# A minibinder on the strands and loops of elongation factor P

The surface of elongation factor P that this binder covers is a set of β-strands bordered by loops. The strands offer valine and leucine side chains among polar and charged neighbours, while the loops carry several arginines. The binder is a helical miniprotein of 94 residues.

Target sequence: MRLLLPAAMILLAAWPAEAQRGGPHDGTYVGHRVQECRRSGRSGAQLLTAEVHGATMTIPGFPGDRPMEASIDAGGAVRMPRLGTFGEGTGQIFEGPNNARRFTGSHPGRNDCQLTYDLLRRSPGRR

Starting binder: SYVFKTVDEARAFLQKAVAEAKANGGKYSPETAALLKKLIPLYRKFIAEAEKQGQDKKYLKQVKEVVDALEKGEDLSNEDVELLVVFYGAILLN

Predicted starting complex, target first:
Amino acid sequence: MRLLLPAAMILLAAWPAEAQRGGPHDGTYVGHRVQECRRSGRSGAQLLTAEVHGATMTIPGFPGDRPMEASIDAGGAVRMPRLGTFGEGTGQIFEGPNNARRFTGSHPGRNDCQLTYDLLRRSPGRR
Amino acid sequence: SYVFKTVDEARAFLQKAVAEAKANGGKYSPETAALLKKLIPLYRKFIAEAEKQGQDKKYLKQVKEVVDALEKGEDLSNEDVELLVVFYGAILLN
Repeated sequence: MRLLLPAAMILLAAWPAEAQRGGPHDGTYVGHRVQECRRSGRSGAQLLTAEVHGATMTIPGFPGDRPMEASIDAGGAVRMPRLGTFGEGTGQIFEGPNNARRFTGSHPGRNDCQLTYDLLRRSPGRR
Repeated sequence: SYVFKTVDEARAFLQKAVAEAKANGGKYSPETAALLKKLIPLYRKFIAEAEKQGQDKKYLKQVKEVVDALEKGEDLSNEDVELLVVFYGAILLN
């Protein structure tokens, strides 16, 4: 019955060295996605955590939808698949001092609406 | 209802507050402390509302920790300030 050790080993495997050897944009990005419409303005923000591993950013979908997988090119340009009634999106990962990363992007929609993103990469373990 | 009308105003204030705390052993000027008495409850209100809605727990945990550090006058990094600024942007959208 002493399989708590295997569970502990599984938890230790949750820090794979392979995740740390990914691309220059790897990490956990936090922030929000908001709908912006010319006629009705901005609606309430959805708070998000997205994950970057190598050339892929995994971004939560709308409730009930699968996460979307966006591609990242060498320059940090991001292409996103369609989301709900919003078309394919584009964005950019910006570099800043002290290895900072910020993602902004958008999907176009109908009726002069778009979804927009503002996500900040967080360093683990501060505090 | 809101303390600042823009994220740029919030950033400027937070940068000033962090500089004051750093220079004065974690203490704020009376003017800065008065605005923090309005700003910190605003952050906490929106954190609580977001938790009630089932919003992203990882992000909310980080915001809570930085808000607590701000209240205590602890040294905040530029990354911590930007976390609060991005979250303030979400506050303004409600």

All structures and changes in binding described here come from computation, and none has been measured. Each step makes one or two swaps in the parent sequence, meaning the best design so far, and is judged against that parent.

## Helix 3 and the target's arginine loop

What does V66E do in the binder's helix 3? Its predicted effect is negative, so the parent stays. Binder Val66 only grazes the target's Arg122, whereas the glutamate forms a salt bridge with it. The new contact does not explain the loss, though a charge pair may fail to repay the cost of taking water away from both partners.

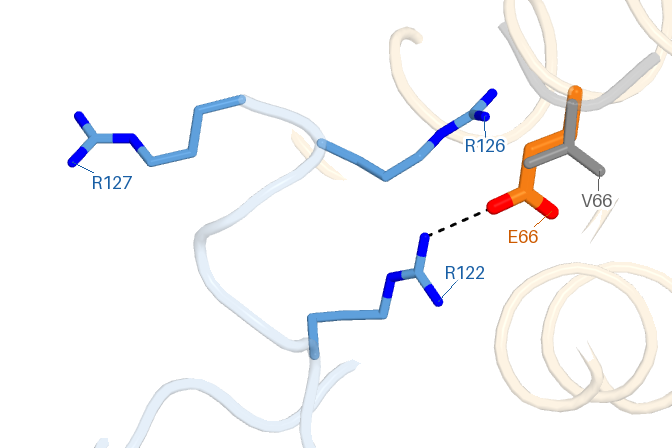
V66E beside target Arg122, Arg126 and Arg127, with the old side chain gray, the new one orange and target residues blue. In every panel, a dashed line is a polar contact in that particular model; a bond that most other predictions lack is treated as absent in the text.

Does A48K, in helix 2, make a difference? The predicted effect is neutral, and the swap is not kept. Neither the small alanine nor the long, charged lysine makes lasting contact with the target.

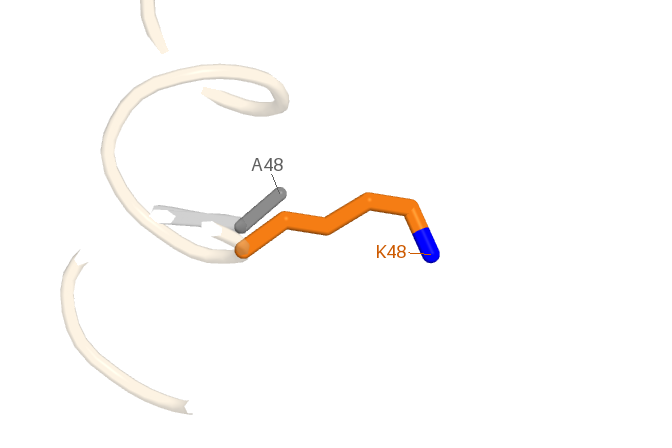
A48K, with no target residue near enough to be drawn.

What happens when D80E lengthens an acidic side chain in helix 4? The predicted effect is strongly negative. Binder Asp80 forms a salt bridge with the target's Arg122, but glutamate pairs with the target's Arg126 instead, and binder Ala69 also settles against that arginine. Further away, binder Asp56 loses its packing against target Leu48 and Thr49 and its hydrogen bond to the Thr49 backbone. The charge is unchanged, so the extra carbon appears to shift how the binder sits.

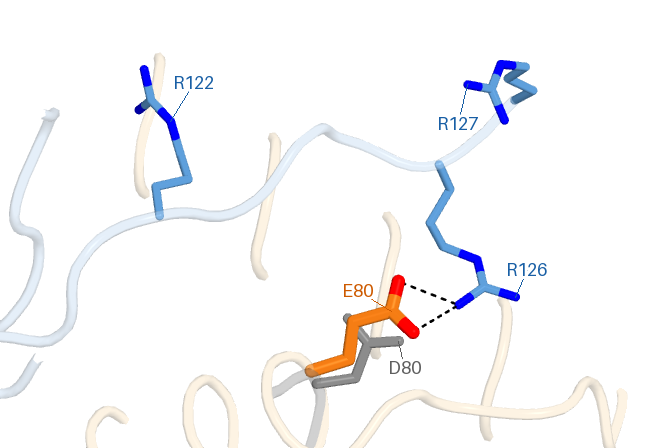
D80E with target Arg122, Arg126 and Arg127.

How do V66A in helix 3 and E74W in the following loop fare together? Their predicted effect is negative by a wide margin. Alanine gives up the light touch of binder Val66 on target Arg122, while binder position 74 has no stable target contact before or after. These small changes leave the size of the loss unexplained, and neither swap can be singled out.

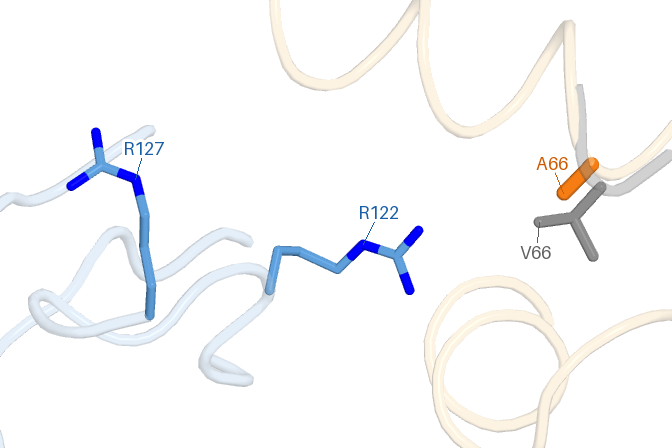
V66A with target Arg122 and Arg127.

## The strand patch around the target's Val30 and Leu47

What comes of combining Y59G and V66K in helix 3? A large negative effect is predicted. The ring of binder Tyr59 rests on the target's Val30, Gly31 and Leu47, whereas glycine only skims target Val30 and Thr49. Binder Lys66 also brings a positive charge close to target Arg122. Elsewhere, binder Gln55 stops packing against target Leu47, and binder Glu79 loses its hydrogen bonds to target Ser123. Lost packing, charge repulsion and glycine's tendency to loosen a helix could all contribute.

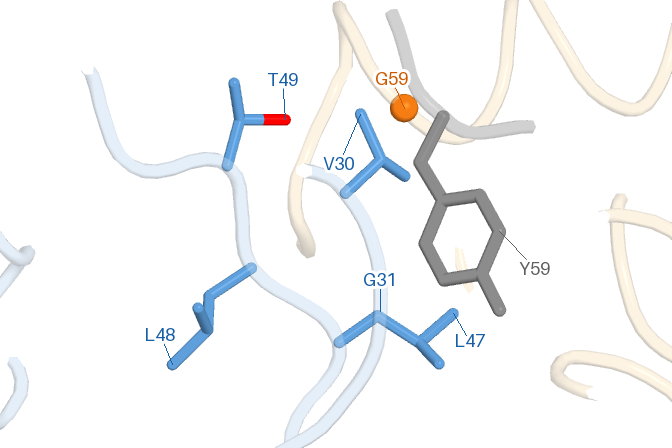
Y59G with target Val30, Gly31, Leu47, Leu48 and Thr49.

What if Q55N, in the loop before helix 3, is paired with Q62A in the helix itself? The predicted effect is sharply negative. Asparagine still lies against the target's Leu47 but lacks the hydrogen bond that binder Gln55 makes to its backbone. Alanine loses the hydrogen bond and packing between binder Gln62 and target Arg122. Binder Leu60 also leaves target Leu47, and the backbone of binder Glu79 no longer bonds to target Arg122. Reach may matter at either site, since both side chains become shorter.

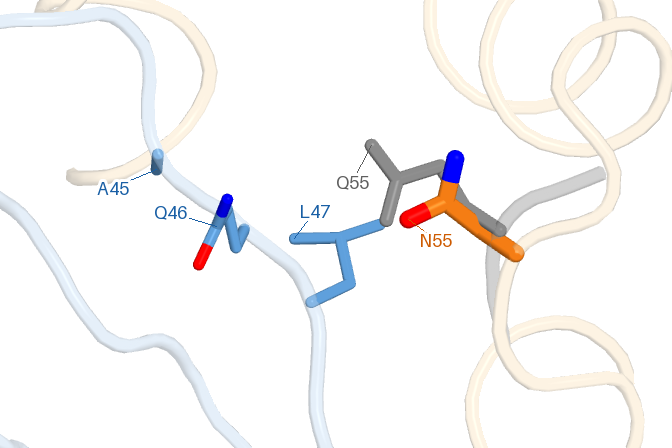
Q55N with target Ala45, Gln46 and Leu47.

## Helix 4 and the surface it faces

How does the binder respond to E74D in a loop and E79K in helix 4? The predicted effect is strongly negative, and the variant cannot be placed reliably on the target. In the parent, binder Glu74 has no lasting target contact, while binder Glu79 forms a salt bridge with target Arg122 and hydrogen bonds with target Ser123. Repulsion between lysine and that arginine is a plausible cause, although the two swaps are not tested apart.

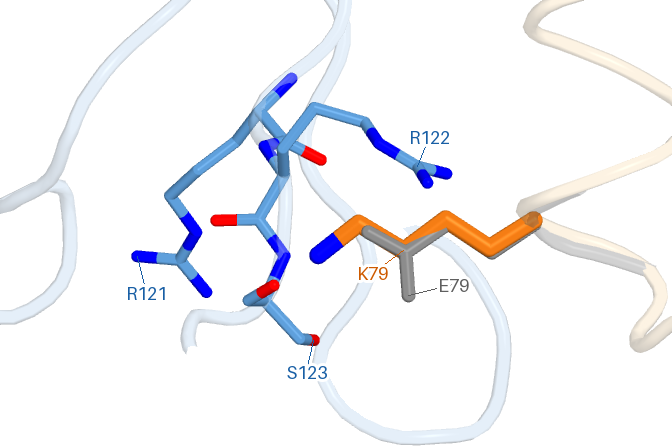
E79K laid onto the parent's pose, with target Arg121, Arg122 and Ser123.

What does D80Q do on its own? It has a large negative predicted effect, with no dependable bound arrangement. Glutamine cannot reproduce the salt bridge from binder Asp80 to target Arg122. Like the glutamate tried earlier, it is also longer than aspartate, which suggests that extra length suits this site poorly.

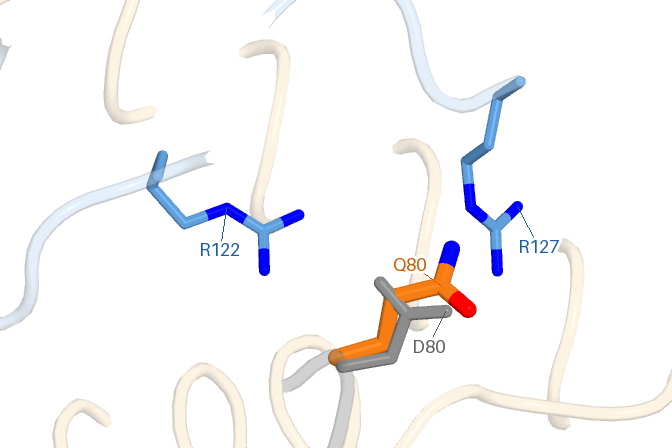
D80Q laid onto the parent's pose, with target Arg122 and Arg127.

What follows when E82L trades an acid for a hydrophobic side chain in helix 4? The effect on predicted binding is strongly negative. Leucine packs against the target's Leu120, which binder Glu82 hardly reaches, but binder Ala90 loses contact with target His32. Binder Arg11 also moves away from the like charge of target Arg102. These mixed changes give no clear explanation, but they show that a local gain in packing can accompany an overall loss.

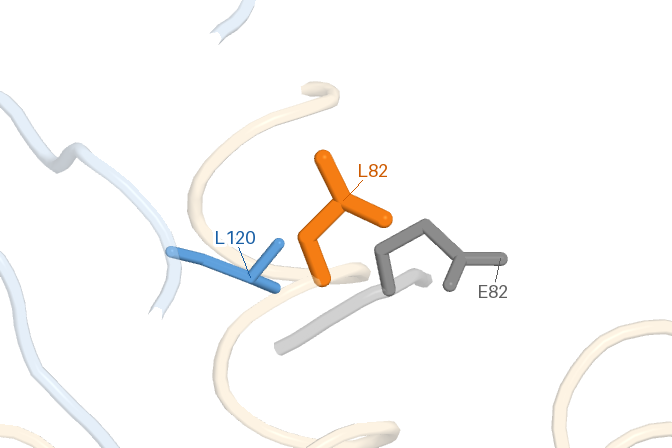
E82L with target Leu120.

And A69Q in helix 3 together with E82K? The predicted effect is again negative and large, and no trustworthy pose emerges. In the parent, binder Ala69 has no stable target contact, and binder Glu82 only brushes target Leu120. Both variants that remove Glu82 fare badly, so its charge may be useful near the target's arginines, though A69Q could share the blame here.

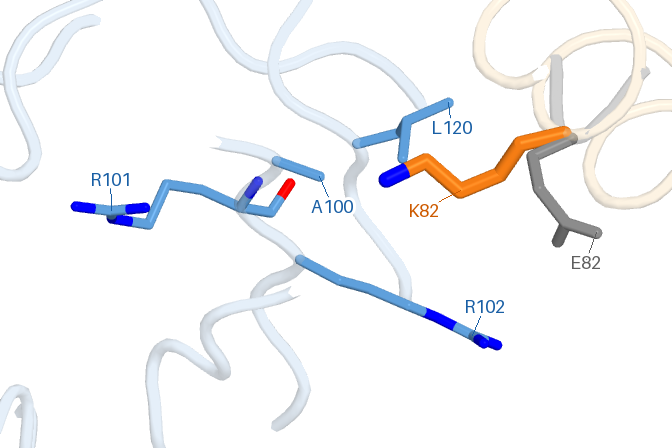
E82K laid onto the parent's pose, with target Ala100, Arg101, Arg102 and Leu120.

What does V86L change, further along helix 4? The predicted effect is strongly positive, and this variant becomes the parent sequence. Binder Val86 meets the target through a backbone hydrogen bond to His32. Leucine packs against the target's Gly31, His32, Asp118 and Leu120, spanning two strands. Its longer side chain probably fills space that valine cannot reach, and leucine is also generally better suited to a helix.

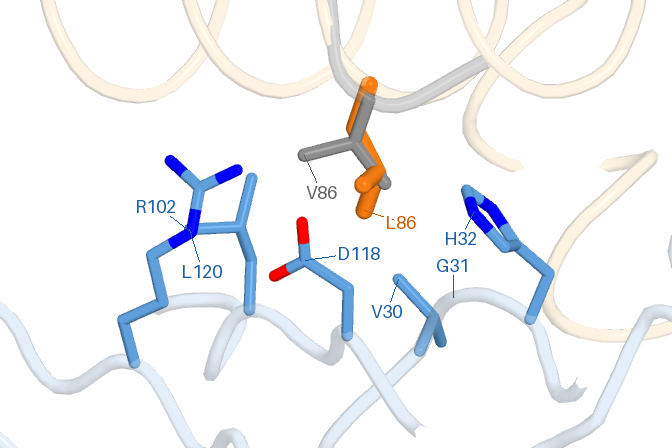
V86L with target Val30, Gly31, His32, Arg102, Asp118 and Leu120.

## The rim near the target's Arg122 and Arg126

With Leu86 in the binder, what do Y43F in helix 2 and E65S in helix 3 do? Their predicted effect is neutral, and neither is carried forward. Binder position 43 makes no persistent target contact with either ring. Binder Glu65 only grazes target Arg126 and Arg127, and losing that touch seems to cost little.

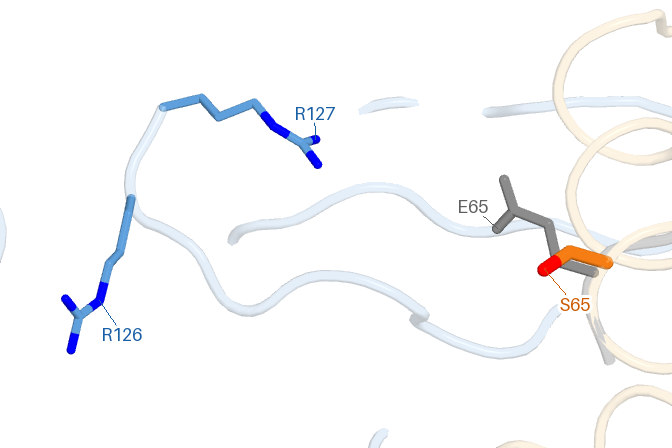
E65S with target Arg126 and Arg127.

What about changing two neighbours in helix 4, with E79D and D80T? Predicted binding is about the same, so the parent is retained. In that parent, binder Glu79 bonds with target Arg122 and Ser123, and binder Asp80 forms salt bridges with target Arg122 and Arg126. The replacements keep only faint contacts, so the contacts do not explain the tolerance. It may help that position 79 stays acidic and position 80 stays short. With Leu86 present, at least, these salt bridges appear dispensable.

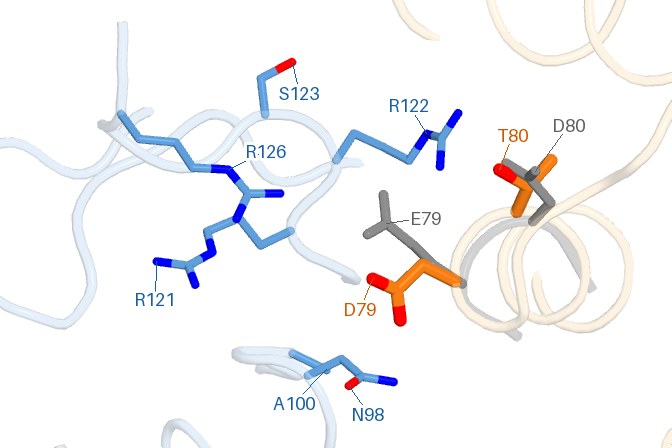
E79D and D80T with target residues including Ala100, Arg122, Ser123 and Arg126.

## Helices 2 and 3 and the strand patch

How does the helix 3 pair Y59I and E65D perform? A strongly negative effect is predicted. Isoleucine keeps the tyrosine's contacts with target Val30 and Leu47 but exchanges Gly31 for Leu48, and binder Asp65 makes no lasting contact. Binder Phe46 and Phe87 now meet target Leu47, and binder Leu86 reaches target Leu119. However, binder Asp56 loses its packing against target Leu47 and Leu48 and its hydrogen bond to the target's Thr49 backbone. Since position 65 has already tolerated serine, replacing the flat ring with a branched side chain is the likelier cause, though it is not isolated.

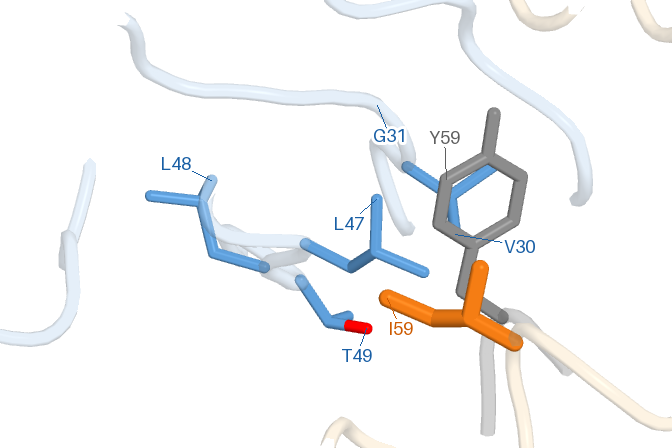
Y59I with target Val30, Gly31, Leu47, Leu48 and Thr49.

What does A48K do in the present parent? Once more the predicted effect is neutral, and alanine stays. This helix 2 position still does not engage the target with either side chain.

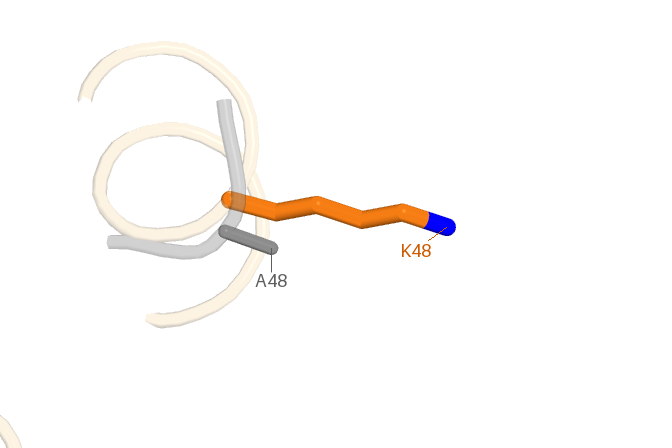
A48K, with no target residue within drawing range.

What results from L42A in helix 2 with Q62M in helix 3? The predicted effect is positive, and both swaps enter the parent sequence. Methionine gives up the hydrogen bond from binder Gln62 to target Arg122, but still lies against that arginine and also reaches target Val30. Binder Leu86 gains contact with target Leu119. A flexible, nonpolar side chain plausibly suits the space between a valine and the carbon stem of an arginine. Binder position 42 has no stable target contact in either form, but an indirect contribution from L42A cannot be excluded.

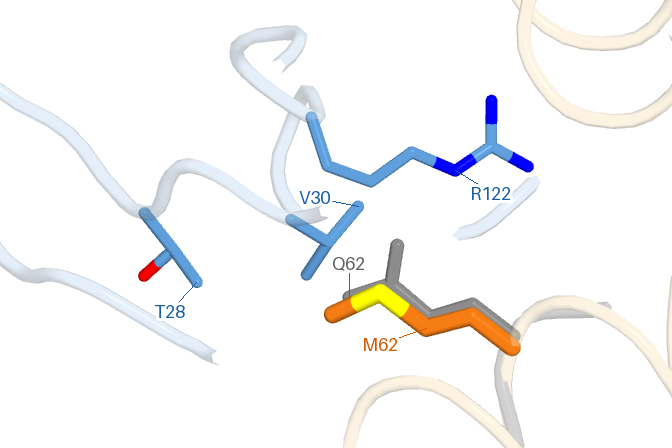
Q62M with target Thr28, Val30 and Arg122.

## The turn from helix 3 to helix 4

Does the added bulk of A69L alter anything in helix 3? The predicted effect is negligible, and the parent stands. Binder Ala69 just brushes target Arg126, and the larger leucine finds no lasting partner on the target.

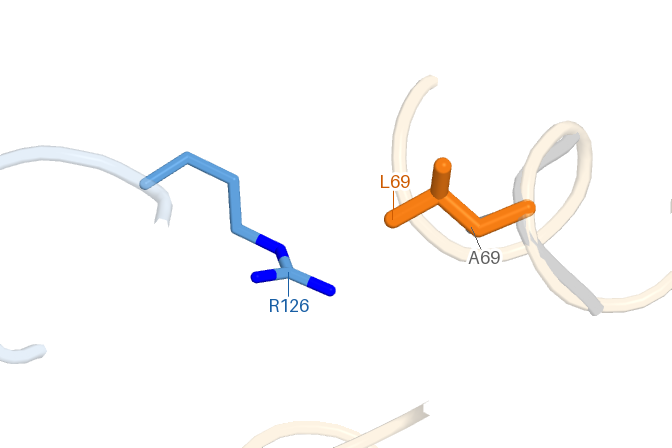
A69L with target Arg126.

What does D75E do in the loop before helix 4? Its predicted effect is neutral, so aspartate is kept. Both residues form a hydrogen bond to target Arg126 through the binder's backbone, which probably explains why side-chain length matters little.

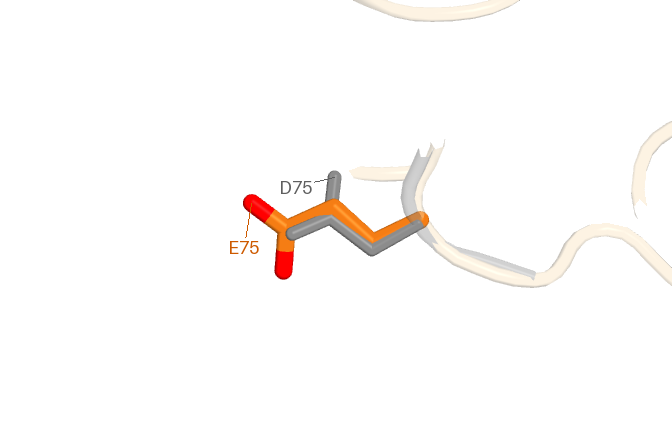
D75E, with no target residue close enough to be shown.

## The whole interface

The best design carries L42A, Q62M and V86L, and its predicted binding is far better than that of the start. Its interface is modelled with confidence.

Final binder: SYVFKTVDEARAFLQKAVAEAKANGGKYSPETAALLKKLIPAYRKFIAEAEKQGQDKKYLKMVKEVVDALEKGEDLSNEDVELLVLFYGAILLN

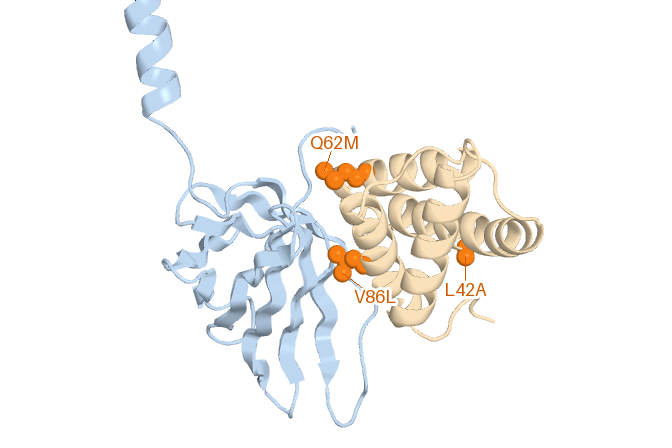
The final complex, with the target pale blue, the binder pale orange and the side chains that differ from the start as orange spheres.

On the target's strands, the predictions favor nonpolar side chains with suitable reach and shape. The clearest case is leucine at binder position 86, against target His32, Asp118, Leu119 and Leu120. Paired swaps also support tyrosine at binder position 59, over target Val30, Gly31 and Leu47, and methionine at binder position 62, between target Val30 and Arg122. Beside them, the favored design keeps binder Gln55 and Asp56, which form hydrogen bonds to the target's backbone at Leu47 and Thr49.

Near the target's arginines, the predictions favor a binder with an acid at 79, a short side chain at 80, glutamate at 82 and valine at 66. They disfavor lengthening position 80, and they count against the variants that put lysine at 66, 79 or 82, remove the ring at 59, or shorten 55 and 62 together. Binder positions 43, 48 and 75 tolerate the swaps tried. A new salt bridge or hydrophobic contact does not by itself ensure better predicted binding, so each is best weighed against what happens across the rest of the interface.